# Shaping a minibinder for a DUF1579 protein

The target is a DUF1579 domain-containing protein from Alphaproteobacteria.

Target sequence: MTDRTLDPALIGIWLLPGQPQTYEITGDGSYYIAEPEEPLQFADGGAQMIWGGRSYTRVIGEGETHIGTWREDATGDGWDFTVDHAYTILSASDGSGETFTGIWALRNEDTSLWTCEKQAEIETDGAHLTFVTPSAERLTYGYAIDEGILTLLDPDTWQELTRYISAERMVRSAAG

Starting binder sequence: PDFKKMTFKALALYLPLNLPNPNFPVDLAKEGFKILREKLEKHPSTGKERAFRRVKAFYEYHIS

Predicted complex (target, then binder):
């Protein structure tokens, strides 16, 4: 029987020093990269949305809420935000039907909208970490977690490749 | 891998997953990044621009 329980030590928010984005592994084994939250405002009774300085025209839905379907004015891209905290972007420009998906949250008393874009699923056997993309590509690393540092290792040689620092470790260091 | 035949999204996910490995060939990384930029420029969109910015940051962290 394959145990699909994710190693609890992997769950959390991880950082690379000097980078603005954060890397999140959730309890269900999903891996996301978060964007910084951006200001959210409405106009014309919710027929228009301004998010991060970009303007959007509502297609489906009503009221002063981001929930619903929108056309991004500058690009023609479709955006859909659902009540279950999912979003989808449909690129208009190349006819491919290619989508970008992730999760959203309102922040700062609903004055900003934060998004995380899904990158892969995570599988682990306790010593190896496998990323599985939507196109079913698989890439495996060794890993170790120690004192808030996640180290990726070469799965054959065990050579250290990259270190991530947990957000909790970073906050503790800044506080004290 | 034939990066020109990959979709933008597939390439944008492929590169960050391989870049932490210093044995990933530098010339392959540079080619992949160049082709990703070309795919963005040919048919730009906000979804692609967001993904490209993430890949660029990751690339610059791992490749000079």
């Amino acid at each position: 029987m394959t145990d699909r329980t994710l190693d609890p030590a992997l769950i959390g928010i991880w950082l690379l020093p000097g980078q603005p984005q954060t890397y999140e592994i959730t309890g269900d084994g999903s891996y996301y990269i978060a964007e910084p939250e951006e200001p959210l405002q409405f106009a014309d009774g919710g027929a228009q949305m301004i998010w991060g300085g970009r303007s959007y025209t509502r297609v489906i839905g009503e009221g002063e809420t981001h929930i619903g379907t929108w056309r991004e004015d500058a690009t023609g891209d479709g955006w859909d935000f659902t009540v279950d905290h999912a979003y989808t972007i449909l690129s208009a420009s190349d006819g491919s039907g290619e989508t970008f998906t992730g999760i959203w949250a309102l922040r700062n008393e609903d004055t900003s909208l934060w998004t995380c874009e899904k990158q892969a699923e995570i599988e682990t056997d306790g010593a190896h970490l496998t990323f599985v993309t939507p196109s079913a590509e698989r890439l495996t690393y060794g890993y170790a977690i120690d004192e808030g540092i996640l180290t990726l290792l070469d799965p054959d040689t065990w050579q250290e490749l990259t270190r991530y620092i947990s957000a909790e470790r970073m906050v503790r260091s800044a506080a004290g | 891998p034939d990066f020109k035949k990959m979709t933008f999204k597939a390439l944008a996910l492929y590169l960050p997953l391989n870049l932490p490995n210093p044995n990933f060939p530098v010339d392959l990384a540079k080619e992949g990044f160049k082709i990703l930029r070309e795919k963005l420029e040919k048919h730009p969109s906000t979804g692609k621009e967001r993904a490209f910015r993430r890949v660029k940051a990751f690339y610059e962290y791992h490749i000079s």

Every structure and binding outcome here comes from computation, and none has been measured.

## The first and third helices

What does Asn18 to Tyr do in the binder's first helix? The mutant ranks about level with the starting design, which remains the reference, the best design so far. Asn18 only grazes target Leu139 and Tyr141, whereas the tyrosine lies against target Glu137 and Leu139 and hydrogen bonds to the glutamate. Extra contact need not bring a gain, and only substitutions from a mutant that beats the reference are carried forward.

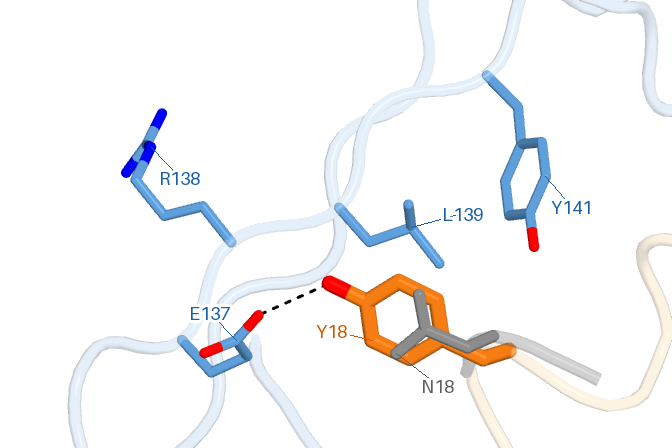
Asn18 to Tyr near target Glu137, Leu139 and Tyr141, with the old side chain in gray, the new one in orange and target residues in blue. The close-ups each come from a single predicted structure, whose polar contacts are dashed; a bond that most other predictions lack is treated as absent in the text.

How about reversing a charge in the third helix, Arg54 to Glu? Computed binding hardly moves. The arginine forms salt bridges with target Glu35 and Glu117 and rests against Gln21 and Ile33. The glutamate keeps only Gln21, now with a hydrogen bond. Binder Thr7 gains bonds to target Glu137, which may compensate, but those salt bridges appear dispensable here.

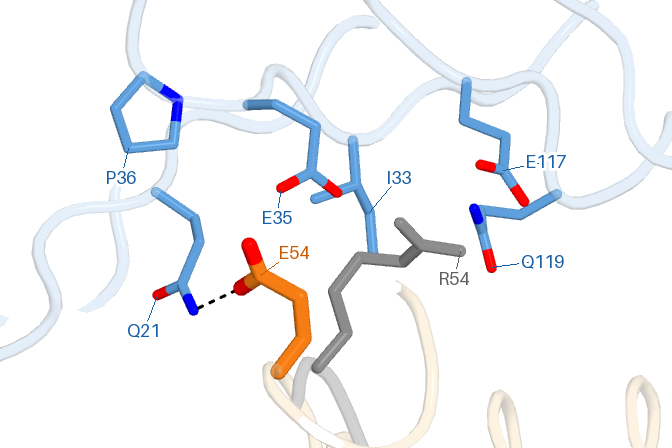
Arg54 to Glu near target Gln21, Ile33, Glu35 and Glu117.

What if the first helix takes both Leu13 to Tyr and Tyr14 to Lys? This mutant ranks far worse. In the reference, binder Leu13 sits against target Gln119 and Pro134, and binder Tyr14 skims target Glu137. The mutant cannot be placed reliably on the target, so there are no new contacts to explain the loss or separate the substitutions.

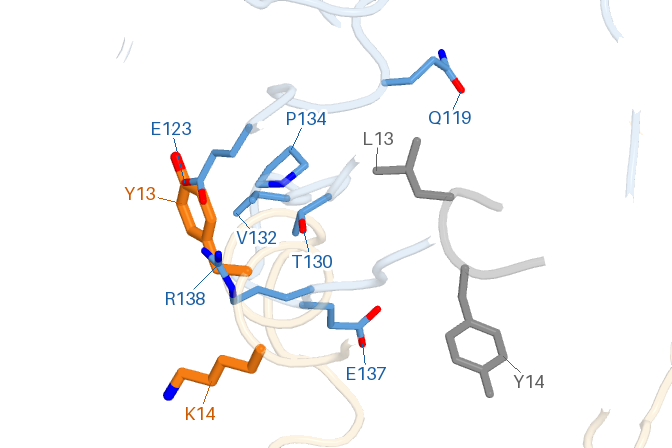
Leu13 to Tyr and Tyr14 to Lys, overlaid on the reference pose near target Gln119, Pro134 and Glu137.

How do Leu13 to Pro and Arg54 to Lys fare together? The pair is predicted to weaken binding greatly, and again no trustworthy complex emerges. Lysine preserves the positive charge facing target Glu35 and Glu117. Proline lacks the backbone hydrogen that a helix uses for bonding, so distortion of the first helix is a plausible cause, though it is never tested alone.

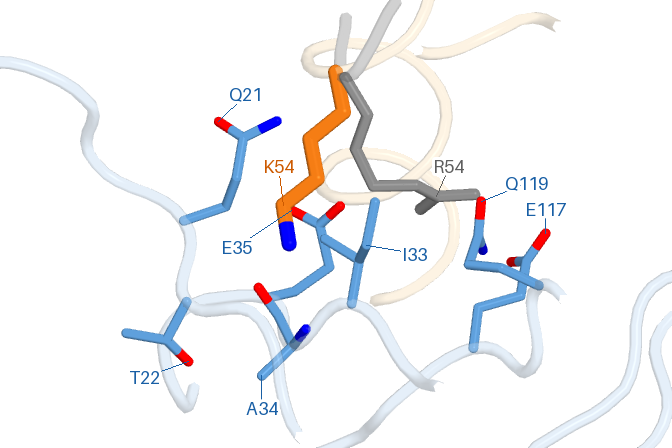
Arg54 to Lys, overlaid on the reference pose near target Gln21, Glu35 and Glu117.

What comes of Met6 to Arg, in the binder's opening loop, with Tyr61 to Met, in its third helix? Computed binding drops sharply. Met6 has only a glancing contact with target Glu137, while the Tyr61 ring leans on target Leu16 and Gln19. The mutant's placement is too uncertain to show what replaces these contacts or which substitution matters.

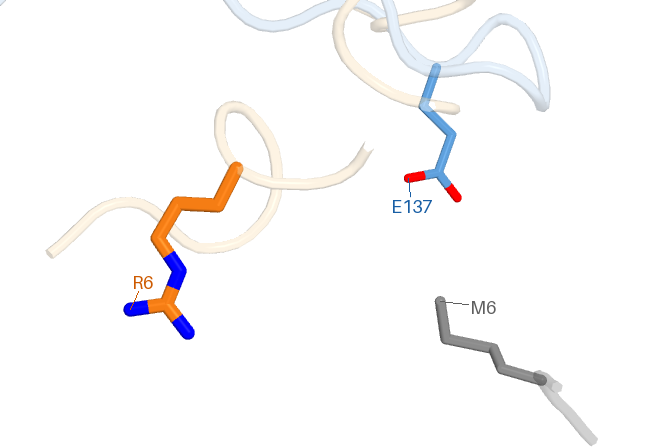
Met6 to Arg, overlaid on the reference pose beside target Glu137.

And Lys4 to Glu, also in the opening loop, with Tyr61 to Lys? The modelled interaction gets stronger, and both substitutions enter the reference. Binder position 4 has no lasting contact with the target before or after. Lys61 trades the ring's contacts for a hydrogen bond to the backbone of target Pro17. Meanwhile, binder Thr7 shifts its hydrogen bonding from target Glu98 to Glu137, and binder Leu13 leaves target Gln119 and Pro134. The binder may be settling differently, and neither substitution can be credited alone.

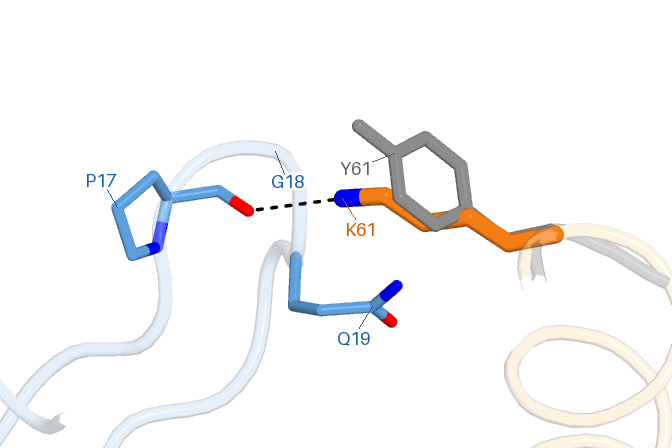
Tyr61 to Lys near target Pro17, Gly18 and Gln19, with the earlier binder overlaid on the mutant's pose.

## Around target Phe100 and Asp77

What happens with Phe8 to Met in the first helix? Predicted affinity stays much the same. The backbone hydrogen bond to target Glu98 survives, but the ring's contact with target Phe100 goes. Neighboring binder Lys9 picks up target Gln119 and Pro134, perhaps making up the difference.

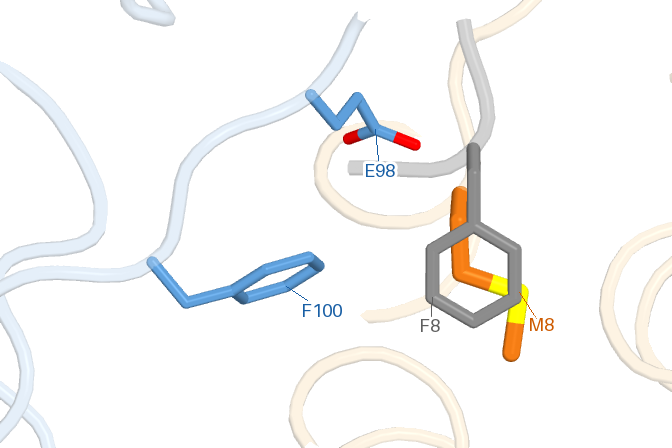
Phe8 to Met beside target Glu98 and Phe100.

Does Thr46 to Ser, early in the third helix, make a difference? The ranking is essentially unchanged. Serine keeps the hydroxyl group and the hydrogen bonds to target Glu72 and Asp77, adds one to Thr75, and loses contact with Ile89. This suggests that threonine's methyl group is expendable while the polar network holds.

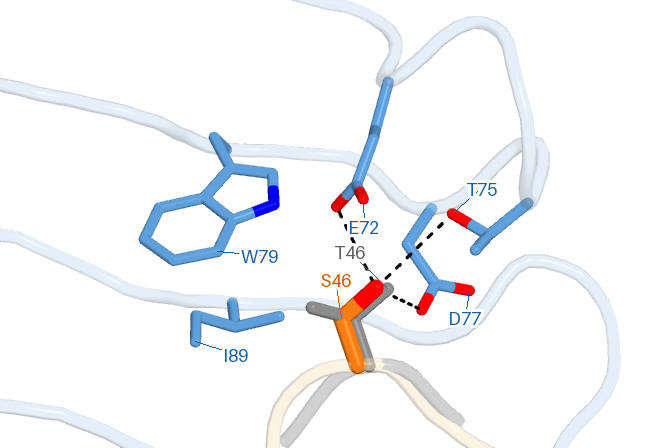
Thr46 to Ser among target Glu72, Thr75, Asp77, Trp79 and Ile89.

What follows from Ser45 to Phe, in the loop before that helix, combined with Arg54 to Ser? Affinity is expected to fall steeply. Ser45 only brushes the target, whereas the phenylalanine presses against target Asp77, Ile89, Leu90, Ser91, Asp94 and Phe100. Binder Ser54 hydrogen bonds to target Gln21 but gives up Ile33 and the Glu35 salt bridge. Binder His43 and Lys48 also lose contacts with target Gly95 and Ser96, respectively. Since glutamate is tolerated at position 54, crowding by the new ring is a reasonable but unproven explanation.

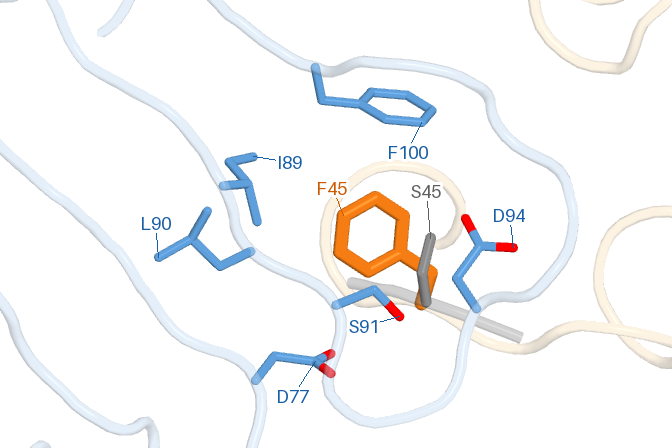
Ser45 to Phe near target Asp77, Ile89, Ser91, Asp94 and Phe100.

## Beside target Leu161 and Leu139

How does the loop after the first helix respond to Asn21 to Ser? Computed binding holds steady. Both residues rest against target Leu161 and share a backbone-to-backbone hydrogen bond with it, and serine adds a bond to the backbone of target Glu160. A contact made through the main chain may care little which small polar side chain is attached.

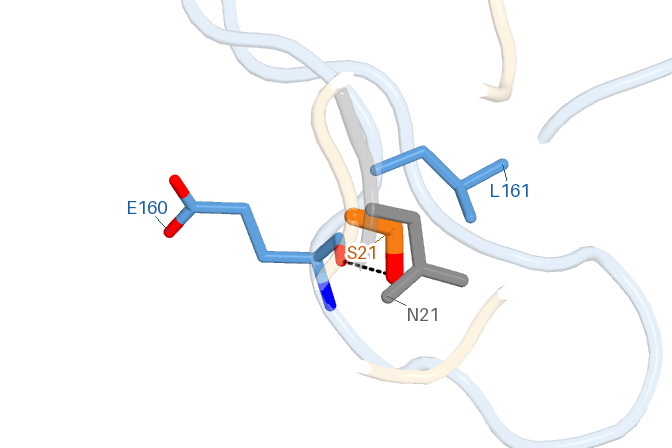
Asn21 to Ser beside target Glu160 and Leu161.

What about Tyr14 to Leu in the first helix? This mutant ranks alongside the reference. Either side chain lies against target Leu139, so a moderately sized nonpolar surface seems sufficient, without an aromatic ring or hydroxyl.

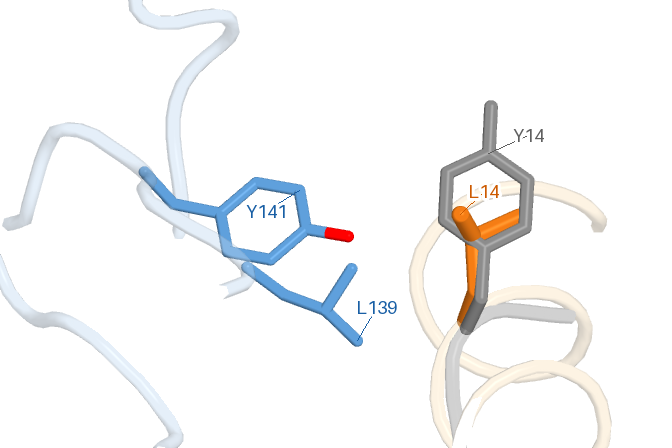
Tyr14 to Leu near target Leu139 and Tyr141.

## Along target Glu98 and Thr99

What is the effect of Lys9 to Asn in the first helix? No appreciable change in binding is predicted. Asparagine keeps the contacts with target Glu98 and Phe100 and the hydrogen bond to the Thr99 backbone, though it bonds to Glu98 through its side chain where lysine uses its backbone. A positive charge is apparently unnecessary here, even beside a glutamate.

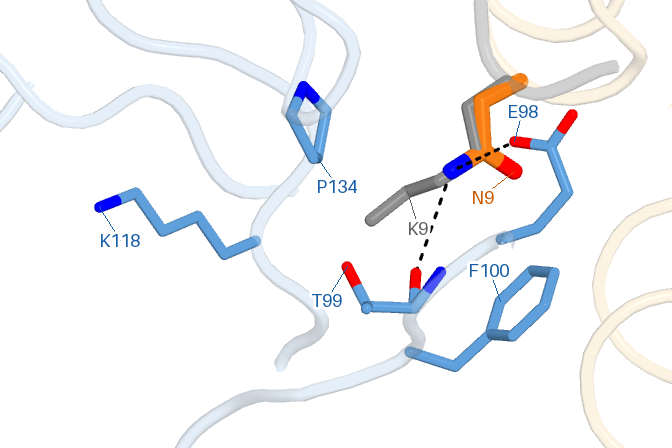
Lys9 to Asn near target Glu98, Thr99 and Phe100.

Where does Lys9 to Gln, an amide one carbon longer, land? It is expected to enhance affinity, and Gln9 joins the reference. Glutamine retains all of lysine's contacts, including the backbone bond to target Glu98. Elsewhere, binder Thr7 settles against that glutamate, binder Arg54 regains its salt bridge with target Glu117, and binder Lys61 loses its bond to target Pro17. These last two shifts also occur with asparagine, so they do not explain the gain. Glutamine's length may simply fit better.

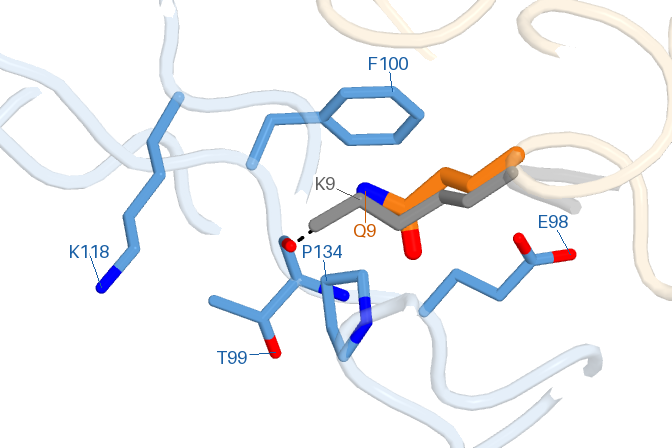
Lys9 to Gln near target Glu98, Thr99, Phe100 and Pro134.

How does the same site take Gln9 to Asp? The modelled interaction becomes much weaker. Aspartate puts a negative charge close to target Glu98 and loses the hydrogen bonds to Glu98 and Thr99, along with the Phe100 contact. Adjacent binder Phe8 also lets go of target Glu98 and Phe100. Because the similarly sized asparagine is tolerated, charge repulsion is the likeliest cause.

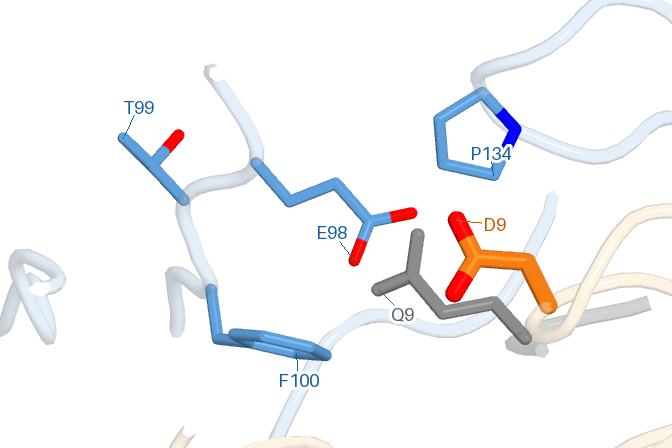
Gln9 to Asp near target Glu98, Thr99 and Phe100.

## Where the helices meet the target's strands

What do Lys48 to Ile and Arg54 to Val do to the third helix? Together they send computed binding far down. Isoleucine still touches target Phe100 but cannot reproduce lysine's salt bridge with Asp94 or its hydrogen bond to Ser96. Valine keeps target Gln21 but forfeits the bridges to Glu35 and Glu117. Removing both positive charges from this acidic surface may cost more than changing position 54 alone, and both replacements branch near the backbone, which can be unfavorable in a helix.

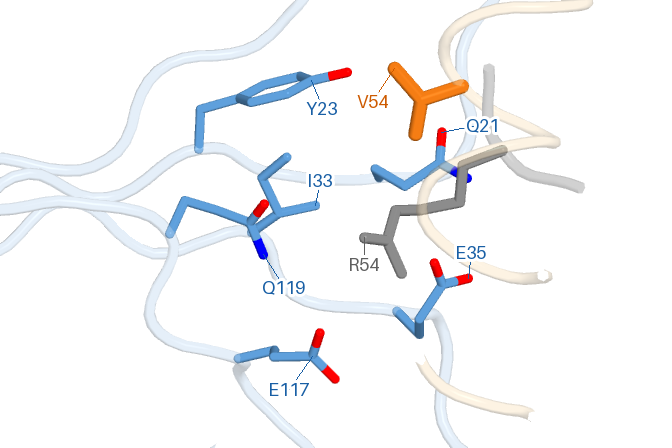
Arg54 to Val near target Gln21, Ile33, Glu35 and Glu117.

How does Leu13 to Phe perform alongside Lys61 to Arg? The mutant ranks worse. By now binder Leu13 nestles among target Tyr31, Phe131 and Leu139, and phenylalanine keeps these while adding Gln119. Nearby, binder Leu17 exchanges target Phe131 for Leu152 and Tyr164, and binder Asn18 loses its hydrogen bond to target Tyr141. At position 61, arginine only skims target Gly18, where lysine makes firmer contact. The larger ring may displace its neighbors, but either substitution could be responsible.

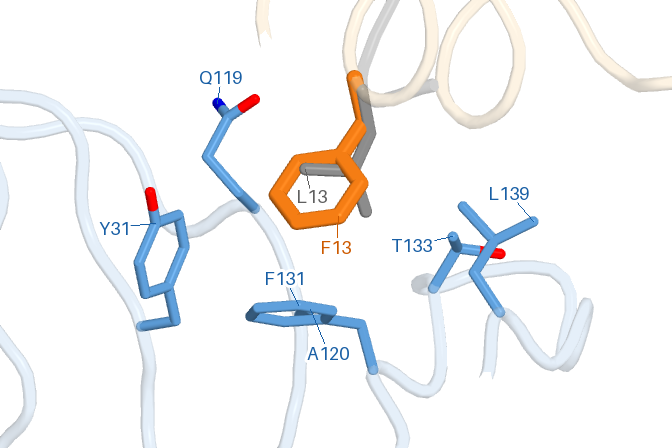
Leu13 to Phe among target Tyr31, Gln119, Phe131 and Leu139.

What if Ala10 to Asp, in the first helix, accompanies Thr46 to Ser? The combination is predicted to weaken binding. Alanine sits against target Glu137. Aspartate gains hydrogen bonds to target Thr133 and Ser135 but brings a like charge beside that glutamate, and binder Thr7 loses its bonds to it. Binder Ser46 keeps much of its polar network, though it loses target Trp79 and Ile89. Serine alone is neutral in an earlier reference, so suspicion falls mainly on Asp10.

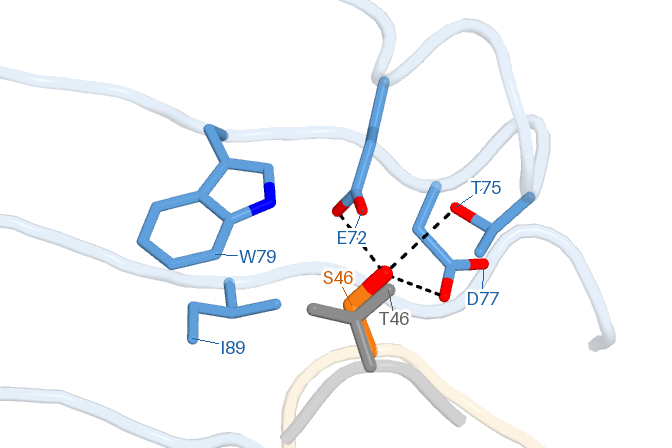
Thr46 to Ser near target Glu72, Thr75, Asp77 and Trp79.

What does Gly47 to Met bring to the third helix? A large reduction in affinity is expected. Glycine lies just within reach of target Ile89 and Phe100, while methionine contacts both, plus Trp79 and Glu117. However, binder Phe8, Pro20 and His43 lose touch with target Phe100, Thr162 and Gly95, respectively. Such scattered losses suggest that the added bulk props the binder away from the surface.

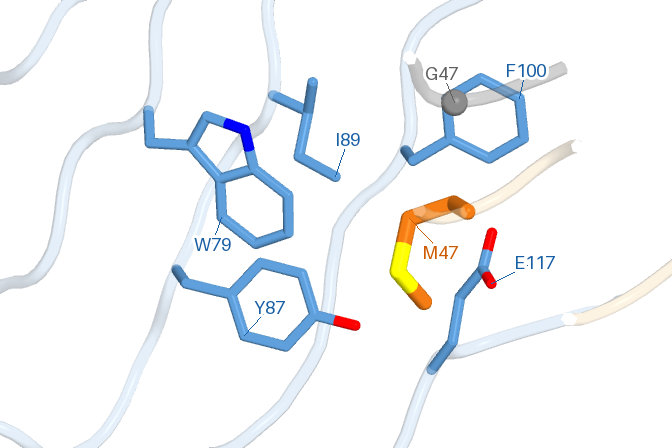
Gly47 to Met among target Trp79, Ile89, Phe100 and Glu117.

How do Pro16 to Thr, in the first helix, and Phe58 to Leu, in the third, work together? Computed binding goes up, and this mutant becomes the reference. Proline has no persistent target contact, and threonine only grazes target Tyr23, Ile33 and Tyr164. Leucine keeps phenylalanine's contact with target Gln19 but gives up target Leu16, which binder Pro20 now meets. Binder Leu17 gains target Leu152, and the backbone of binder Asn21 bonds to target Thr162. Removing a helical proline may help this stretch settle, although the smaller residue at position 58 could also make room.

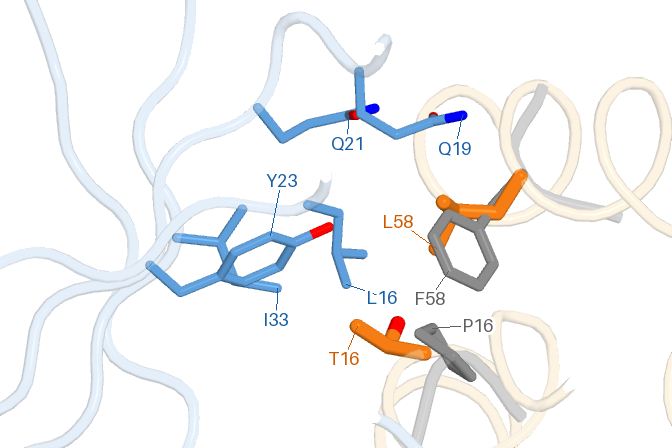
Phe58 to Leu and Pro16 to Thr near target Leu16, Gln19, Tyr23 and Ile33.

## The whole interface

The best design overall carries Lys4 to Glu, Lys9 to Gln, Pro16 to Thr, Phe58 to Leu and Tyr61 to Lys. It ranks far better than the start, and its interface is predicted with confidence.

Final binder sequence: PDFEKMTFQALALYLTLNLPNPNFPVDLAKEGFKILREKLEKHPSTGKERAFRRVKALYEKHIS

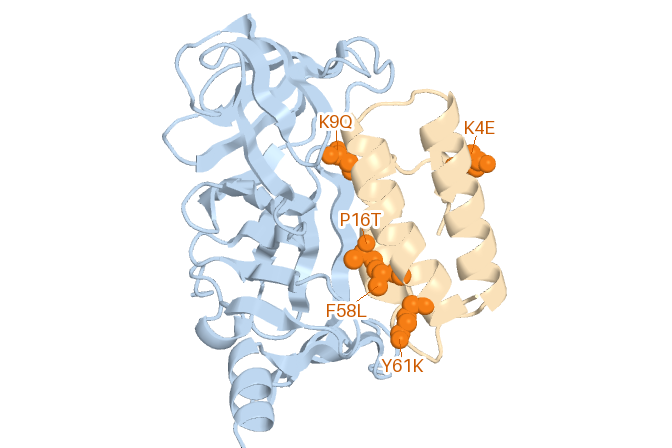
The final complex, with the target in pale blue, the binder in pale orange and side chains that differ from the start as orange spheres.

Around the start of the first helix, the predictions favor uncharged residues facing target Glu98 and Glu137. Binder Thr7 hydrogen bonds to Glu137, the backbones of binder Phe8 and Gln9 bond to Glu98, and binder Ala10 offers a small nonpolar contact. Glutamine is the best residue tried at position 9. Farther along, binder Leu13, Tyr14 and Leu17 cover a hydrophobic patch formed by target Tyr31, Phe131, Leu139, Tyr141 and Leu152, and leucine serves about equally well at position 14. Binder Asn18, Pro20 and Asn21 extend the contact from target Tyr141 to Leu161 and Thr162.

On the third helix, the favored designs have a small hydroxyl side chain at position 46 for target Glu72 and Asp77, glycine at 47, and lysine at 48 for target Asp94 and Ser96. Binder Arg50, never varied, lies against target Trp79. Binder Arg54 pairs with target Glu35 and Glu117, although its charge can be reversed in the starting design with little predicted effect. Binder Thr16 with Leu58, and Glu4 with Lys61, are supported only as pairs.

The predictions argue against aspartate at binder position 9, and probably at 10, and against bulk at 47. Less certainly, because these come from paired substitutions, they discourage proline or aromatic rings at 13, a large ring at 45, and removing the charges at 48 and 54 together. A substitution that adds local contacts is best judged by what it costs across the rest of the modelled interface.